Our target is a bacterial SET domain-containing protein, with this sequence: MKTDKVVIKQSDIHGKGVFATRDFKAGEIILQWDKSVILSDVEFERLSDNEKQYVNFMEGVHVYMQEPEKYVNHSSNPNTIAKQFCDIATRDIKEGEEITSNYDEV

We start from a helical minibinder of 91 residues: QKEDKEKEGERSPHFRRRFARRLLQEIIYRLRKKLSEEETEEAIEILRSIMRNATGKPTKAQKELLRKFLSKMDPHFRRLFLELLRLLRSR

The binder lays its second helix across the site. That helix meets a helical stretch of the target carrying D49, K52 and Q53, a strand running from V55 to F57, and loops carrying H14, H74 and Y103 through V106. None of these binders has been made or tested, so every structure and outcome is a prediction.

## Step 1: Arginines 17, 21 and 22

We make a change to the binder, R17→E/R21→K/R22→A, and the predicted outcome is a steep decline in binding. Beforehand, R17 hydrogen-bonds to target H74 and forms a salt bridge with D104, R21 hydrogen-bonds to target N56, and R22 rests against target F44, V55 and N56. Afterwards, the binder cannot be placed reliably. Putting an acid near the target's aspartate is a plausible culprit, but we cannot separate the substitutions.

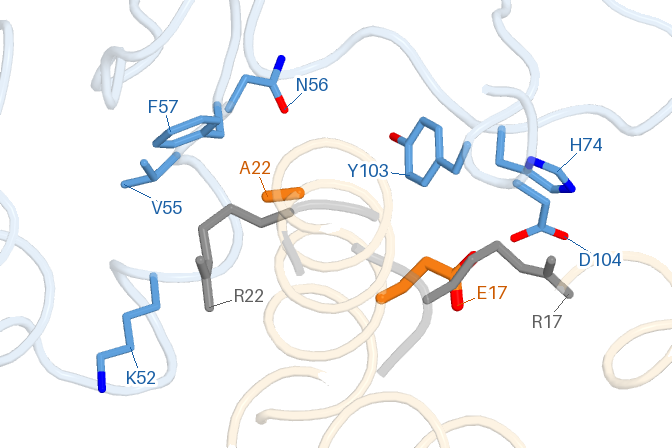
R17→E and R22→A, overlaid on the earlier pose near target N56, H74 and D104, with old side chains gray, new ones orange and target residues blue. Each close-up shows one of several predicted models, with close polar atoms joined by dashes; the text goes by what most predictions agree on, which may be fewer bonds.

## Step 2: Glutamine 25

The bottom line on Q25→N is poorer predicted binding. The glutamine lies against target N56 and F57 and hydrogen-bonds to the F57 backbone. Asparagine offers the same amide on a chain one carbon shorter, and it only grazes those residues. The binder shifts, rearranging its hydrogen bonds elsewhere. Reach seems to matter here.

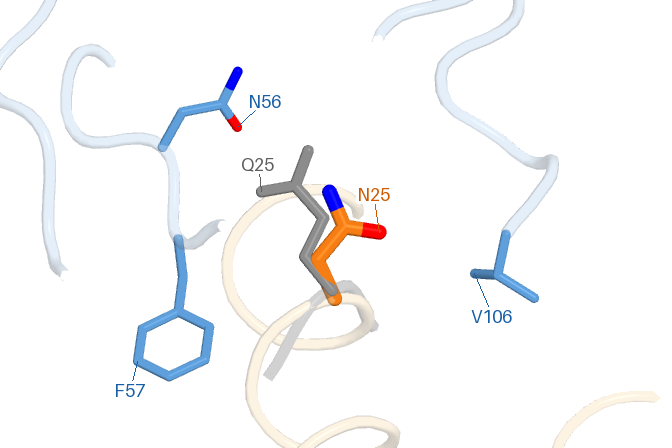
Q25→N beside target N56, F57 and V106.

## Step 3: Positions 18, 21 and 29

With R18→L/R21→L/Y29→T, the complex is expected to form far less readily. R18 normally hydrogen-bonds to target Q53 and N73, both arginines lean on target Y103, and Y29 covers target F57, E59 and G60. The variant has no dependable pose. Leucine side chains cannot hydrogen-bond and threonine covers less surface, so any of these could contribute.

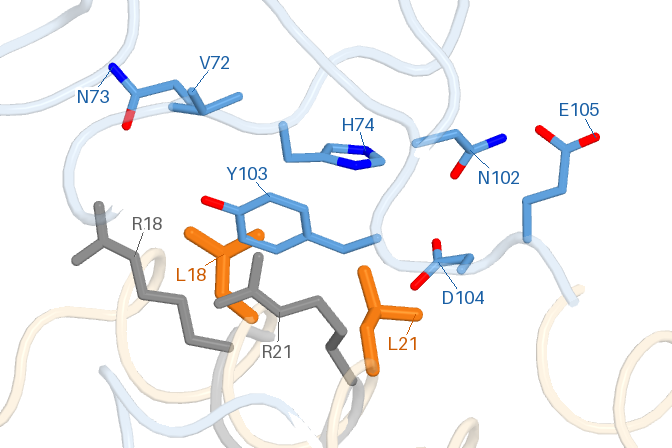
R18→L and R21→L, overlaid on the earlier pose near target N73, H74 and Y103.

## Step 4: Glutamate 6

What E6→T does, basically, is leave predicted binding about where it was. Neither side chain makes lasting contact with the target from this spot in the first helix. We keep the starting design.

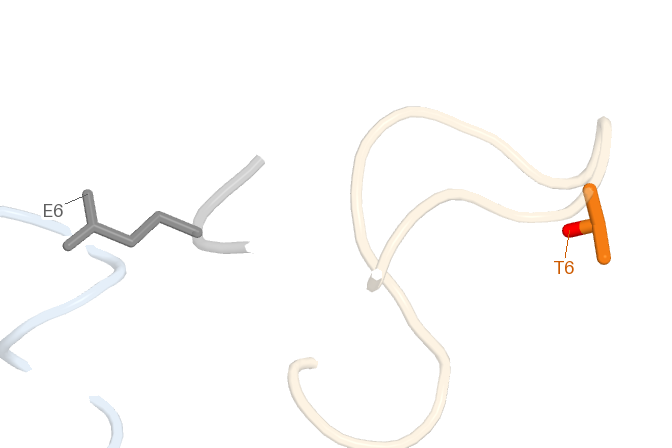
E6→T, with the old binder overlaid on the new pose and no target residue near enough to draw.

## Step 5: Isoleucine 44

After I44→K, modelled binding to the target improves. From the binder's third helix, isoleucine only brushes target V106, whereas lysine settles against it. Remember that a lysine is mostly hydrocarbon chain, which probably lets it reach and cover the valine. Binder R18 also gains contact with target Y54. This becomes the running best.

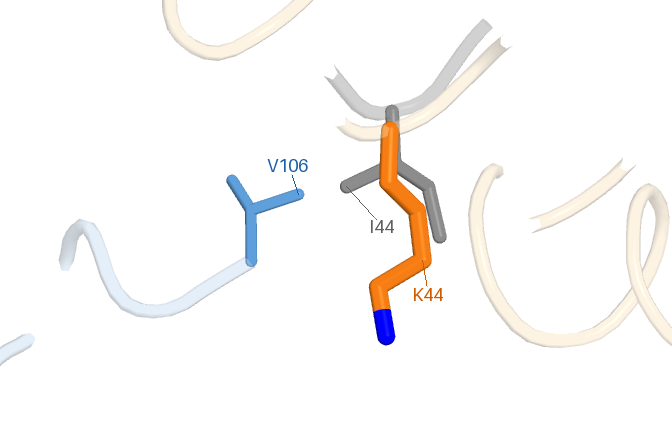
I44→K beside target V106.

## Step 6: Positions 1, 15 and 18

Set against the target, Q1→R/F15→Y/R18→Y shows a large loss in predicted affinity. Position 1 gives up a glancing touch on target K16, and position 15 stays against target D49 and Q53. Tyrosine at 18 still meets target Q53 and Y103, but lacks the arginine's hydrogen bonds, by now to Q53 and Y54. The binder moves, and its R17 loses a hydrogen bond to target H74. Suspicion falls on position 18, though this step cannot isolate it.

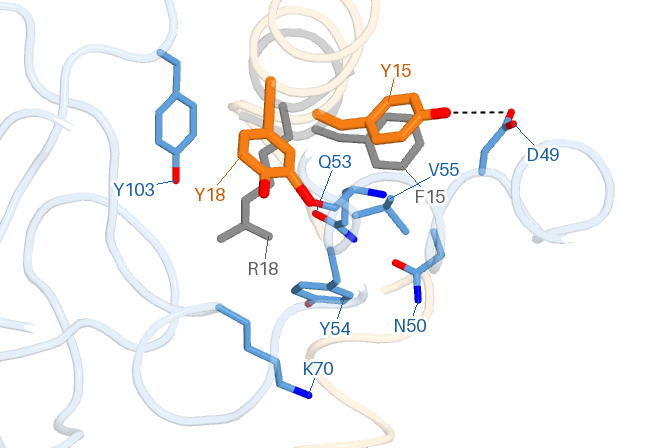
F15→Y and R18→Y near target D49, Q53, Y54 and Y103.

## Step 7: Lysine 5

Next comes K5→H, and the computed outcome is essentially no change. The lysine skims target N50, while the histidine skims target Y54, K70 and Y71. Neither appears to hold on to much, and K5 stays.

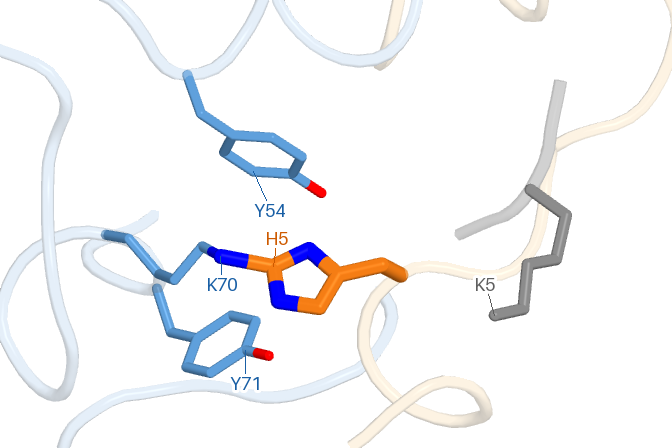
K5→H near target Y54, K70 and Y71, with the old binder overlaid on the new pose.

## Step 8: Back to glutamate 6

The verdict on E6→Q is that predicted binding is largely unaffected. Glutamine does settle against target N50, where glutamate had no stable partner. So a new contact need not bring a gain, and we leave this one behind.

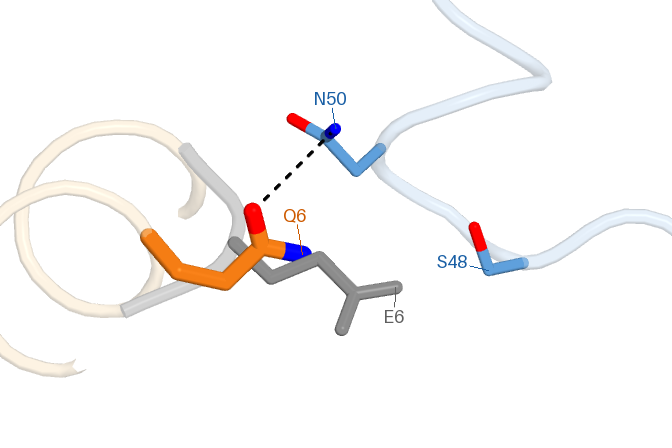
E6→Q near target S48 and N50.

## Step 9: Arginine 17

With R17→E alone, the modelled complex forms less readily. The arginine's contacts with target H74, Y103 and D104 vanish, and the glutamate finds no replacement, presumably because D104 repels it. The binder shifts and its R21 takes over the salt bridge, but its R18 and R22 lose packing. The decline is milder than in step 1, hinting that the other substitutions there also cost something.

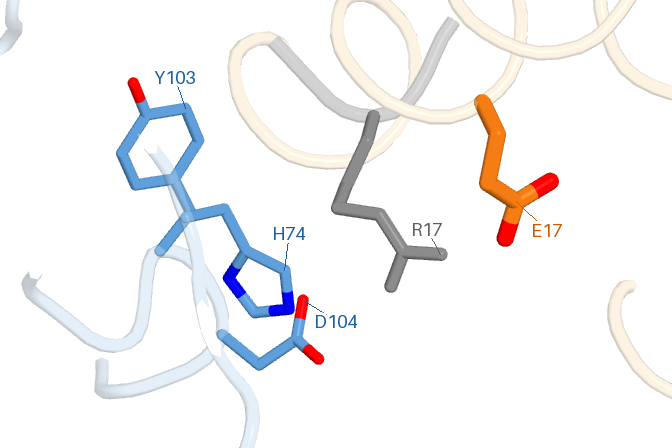
R17→E beside target H74, Y103 and D104.

## Step 10: Lysine 44

In essence, K44→A reduces predicted binding. Alanine no longer reaches target V106, and binder L24 comes away from target D104. A new salt bridge between binder R52 and target E105 does not make up the difference. Together with step 5, this argues for a long side chain at 44, and we keep lysine.

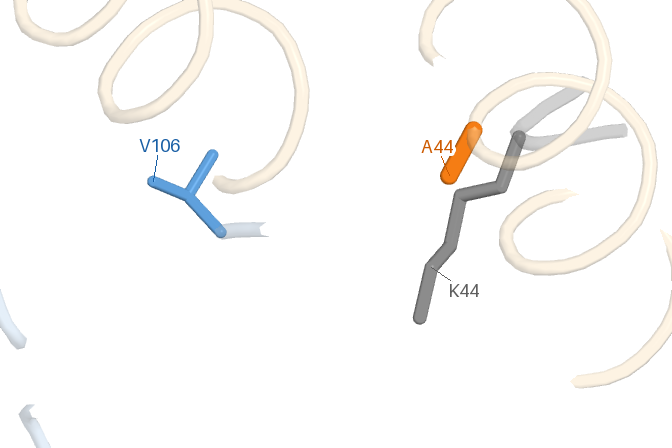
K44→A beside target V106.

## Step 11: Positions 5, 14 and 47

Binding after K5→E/H14→V/L47→I is predicted to improve. Position 5 loses its faint contact with target N50. Valine at binder position 14 sits against the target's own H14, as the histidine did. Isoleucine at 47 meets target V106, which the leucine did not steadily touch. That extra nonpolar contact may help, but we cannot assign the credit. All three enter the running best.

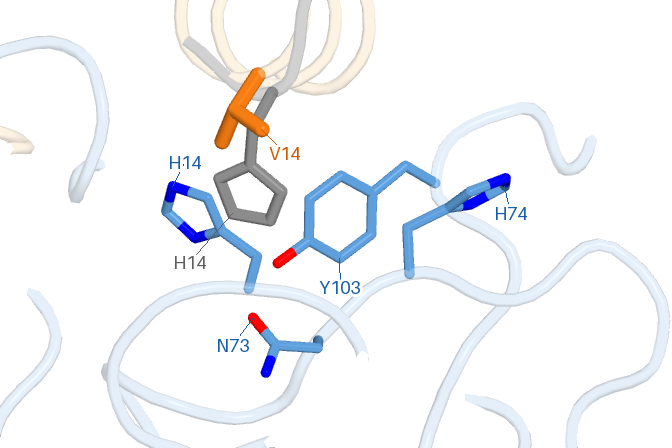
Binder H14→V near target H14, N73, H74 and Y103.

## Step 12: Phenylalanine 19

The F19→M variant shows a gain in computed affinity. Phenylalanine lies against target D49, K52 and Q53, and methionine retains K52 and Q53. Binder M51 also loses touch with target V106, so the contacts do not explain the gain. Perhaps a flexible chain fits this polar surface better than a rigid ring. We carry M19 forward.

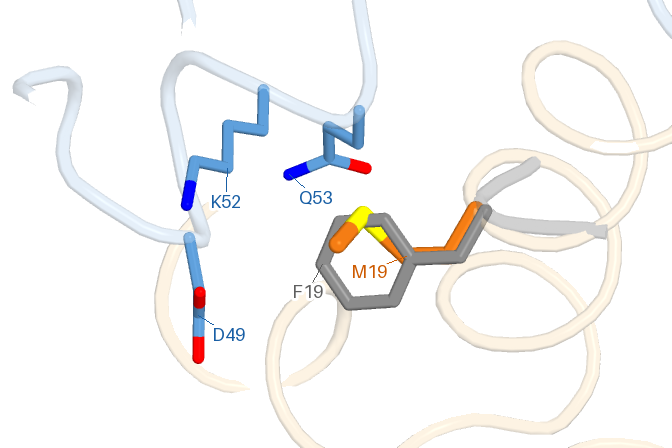
F19→M beside target D49, K52 and Q53.

## Step 13: Phenylalanine 15

We now substitute F15→W, and the predicted outcome is little change. Tryptophan keeps the contacts with target D49 and Q53 and adds a hydrogen bond to the D49 backbone. Meanwhile binder R18 loses its packing against target Y54, so the effects may cancel. Phenylalanine remains.

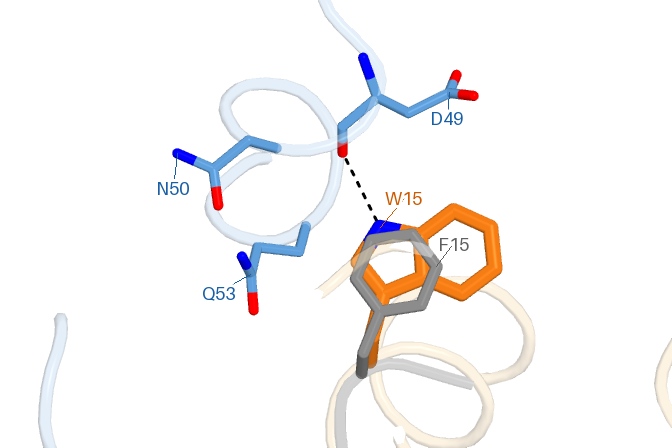
F15→W near target D49, N50 and Q53.

## Step 14: Arginine 18

For R18→F, the bottom line is much poorer predicted binding. The ring touches target Q53 and Y103 but cannot supply the arginine's hydrogen bonds to Q53 and Y54. The binder shifts, and its R17 loses target H74, Y103 and the salt bridge to D104. This echoes the tyrosine of step 6: bulk apparently cannot replace arginine's polar tip, which may also keep the helix in register.

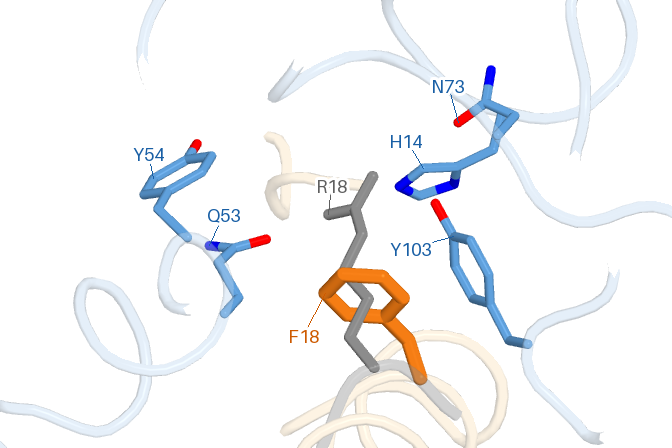
R18→F among target Q53, Y54, N73 and Y103.

## Step 15: Positions 8, 16 and 24

With E8→S/R16→K/L24→I, the complex is expected to form about as readily. Position 8 drops a slight touch on target H14, and position 16 has no persistent partner either way. Isoleucine at 24 keeps target V106 while losing D104, which suggests the nonpolar contact matters more there. The running best is unchanged.

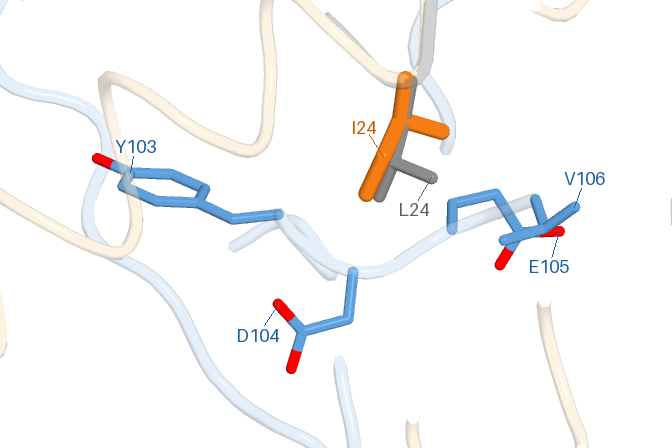
L24→I beside target Y103, D104, E105 and V106.

## Step 16: Glutamate 8

By itself, E8→S leaves modelled binding much as it was. The fleeting contact with target H14 disappears again, apparently at no real cost. We do not adopt it.

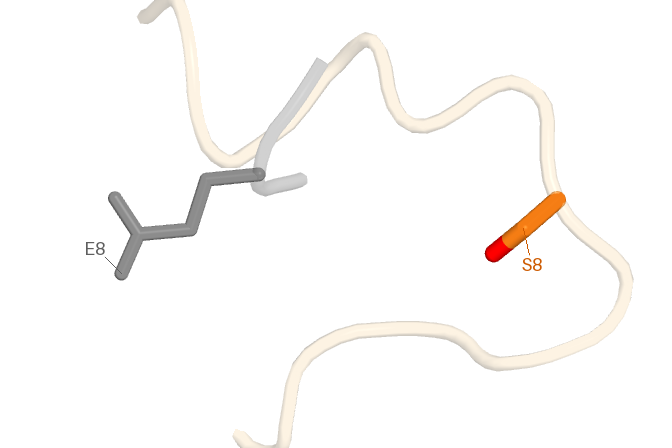
E8→S, with the old binder overlaid on the new pose and no target residue within drawing range.

## Step 17: Arginine 21

After R21→M, predicted binding is sharply reduced. In the running best, this arginine rests on target Y103 and hydrogen-bonds to the backbone of target Q53. Methionine lies against Y103 and D104 but cannot donate that bond. The pose moves, taking binder V14 off target H14 and binder R17 off target H74 and Y103. Length without a polar tip seems insufficient, so R21 stays.

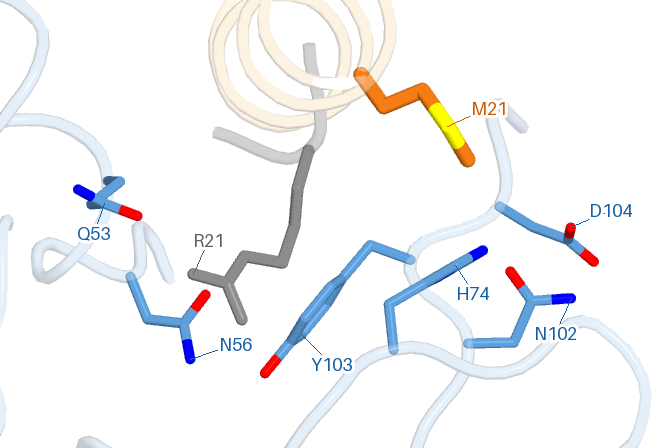
R21→M among target Q53, N56, Y103 and D104.

## What this target wants

The best design overall comes from step 12 and carries K5→E/H14→V/F19→M/I44→K/L47→I. It is predicted to bind far better than the start, with a confidently modelled interface, and this is its sequence: QKEDEEKEGERSPVFRRRMARRLLQEIIYRLRKKLSEEETEEAKEIIRSIMRNATGKPTKAQKELLRKFLSKMDPHFRRLFLELLRLLRSR

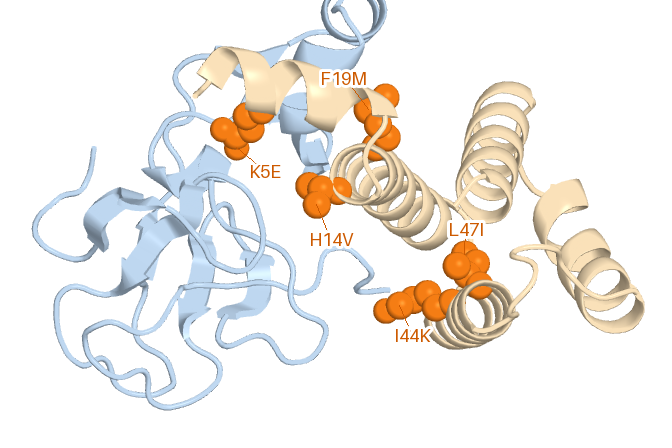
The whole final complex, with the target pale blue, the binder pale orange and side chains that differ from the start as orange spheres.

Above all, the predictions favor keeping the arginines of the second helix. Binder R17 pairs with target D104, R18 hydrogen-bonds to target Q53 and Y54, and R21 bonds to the Q53 backbone, all while leaning on target Y103. Binder R22 and Y29 extend the interface along the target's strand, though neither was varied alone. Between them, position 25 does better with glutamine, whose amide reaches the backbone of target F57.

Around that core, the predictions favor methionine at 19, accept phenylalanine or tryptophan at 15, and accommodate valine at 14. They also favor covering target V106 with hydrocarbon, supplied by binder L24, I28 and the long chains of K44 and R48. Positions 5, 6 and 8 appear tolerant.

What they advise against is an acid at 17, an aromatic ring at 18, a nonpolar replacement at 21, and shorter side chains at 25 or 44.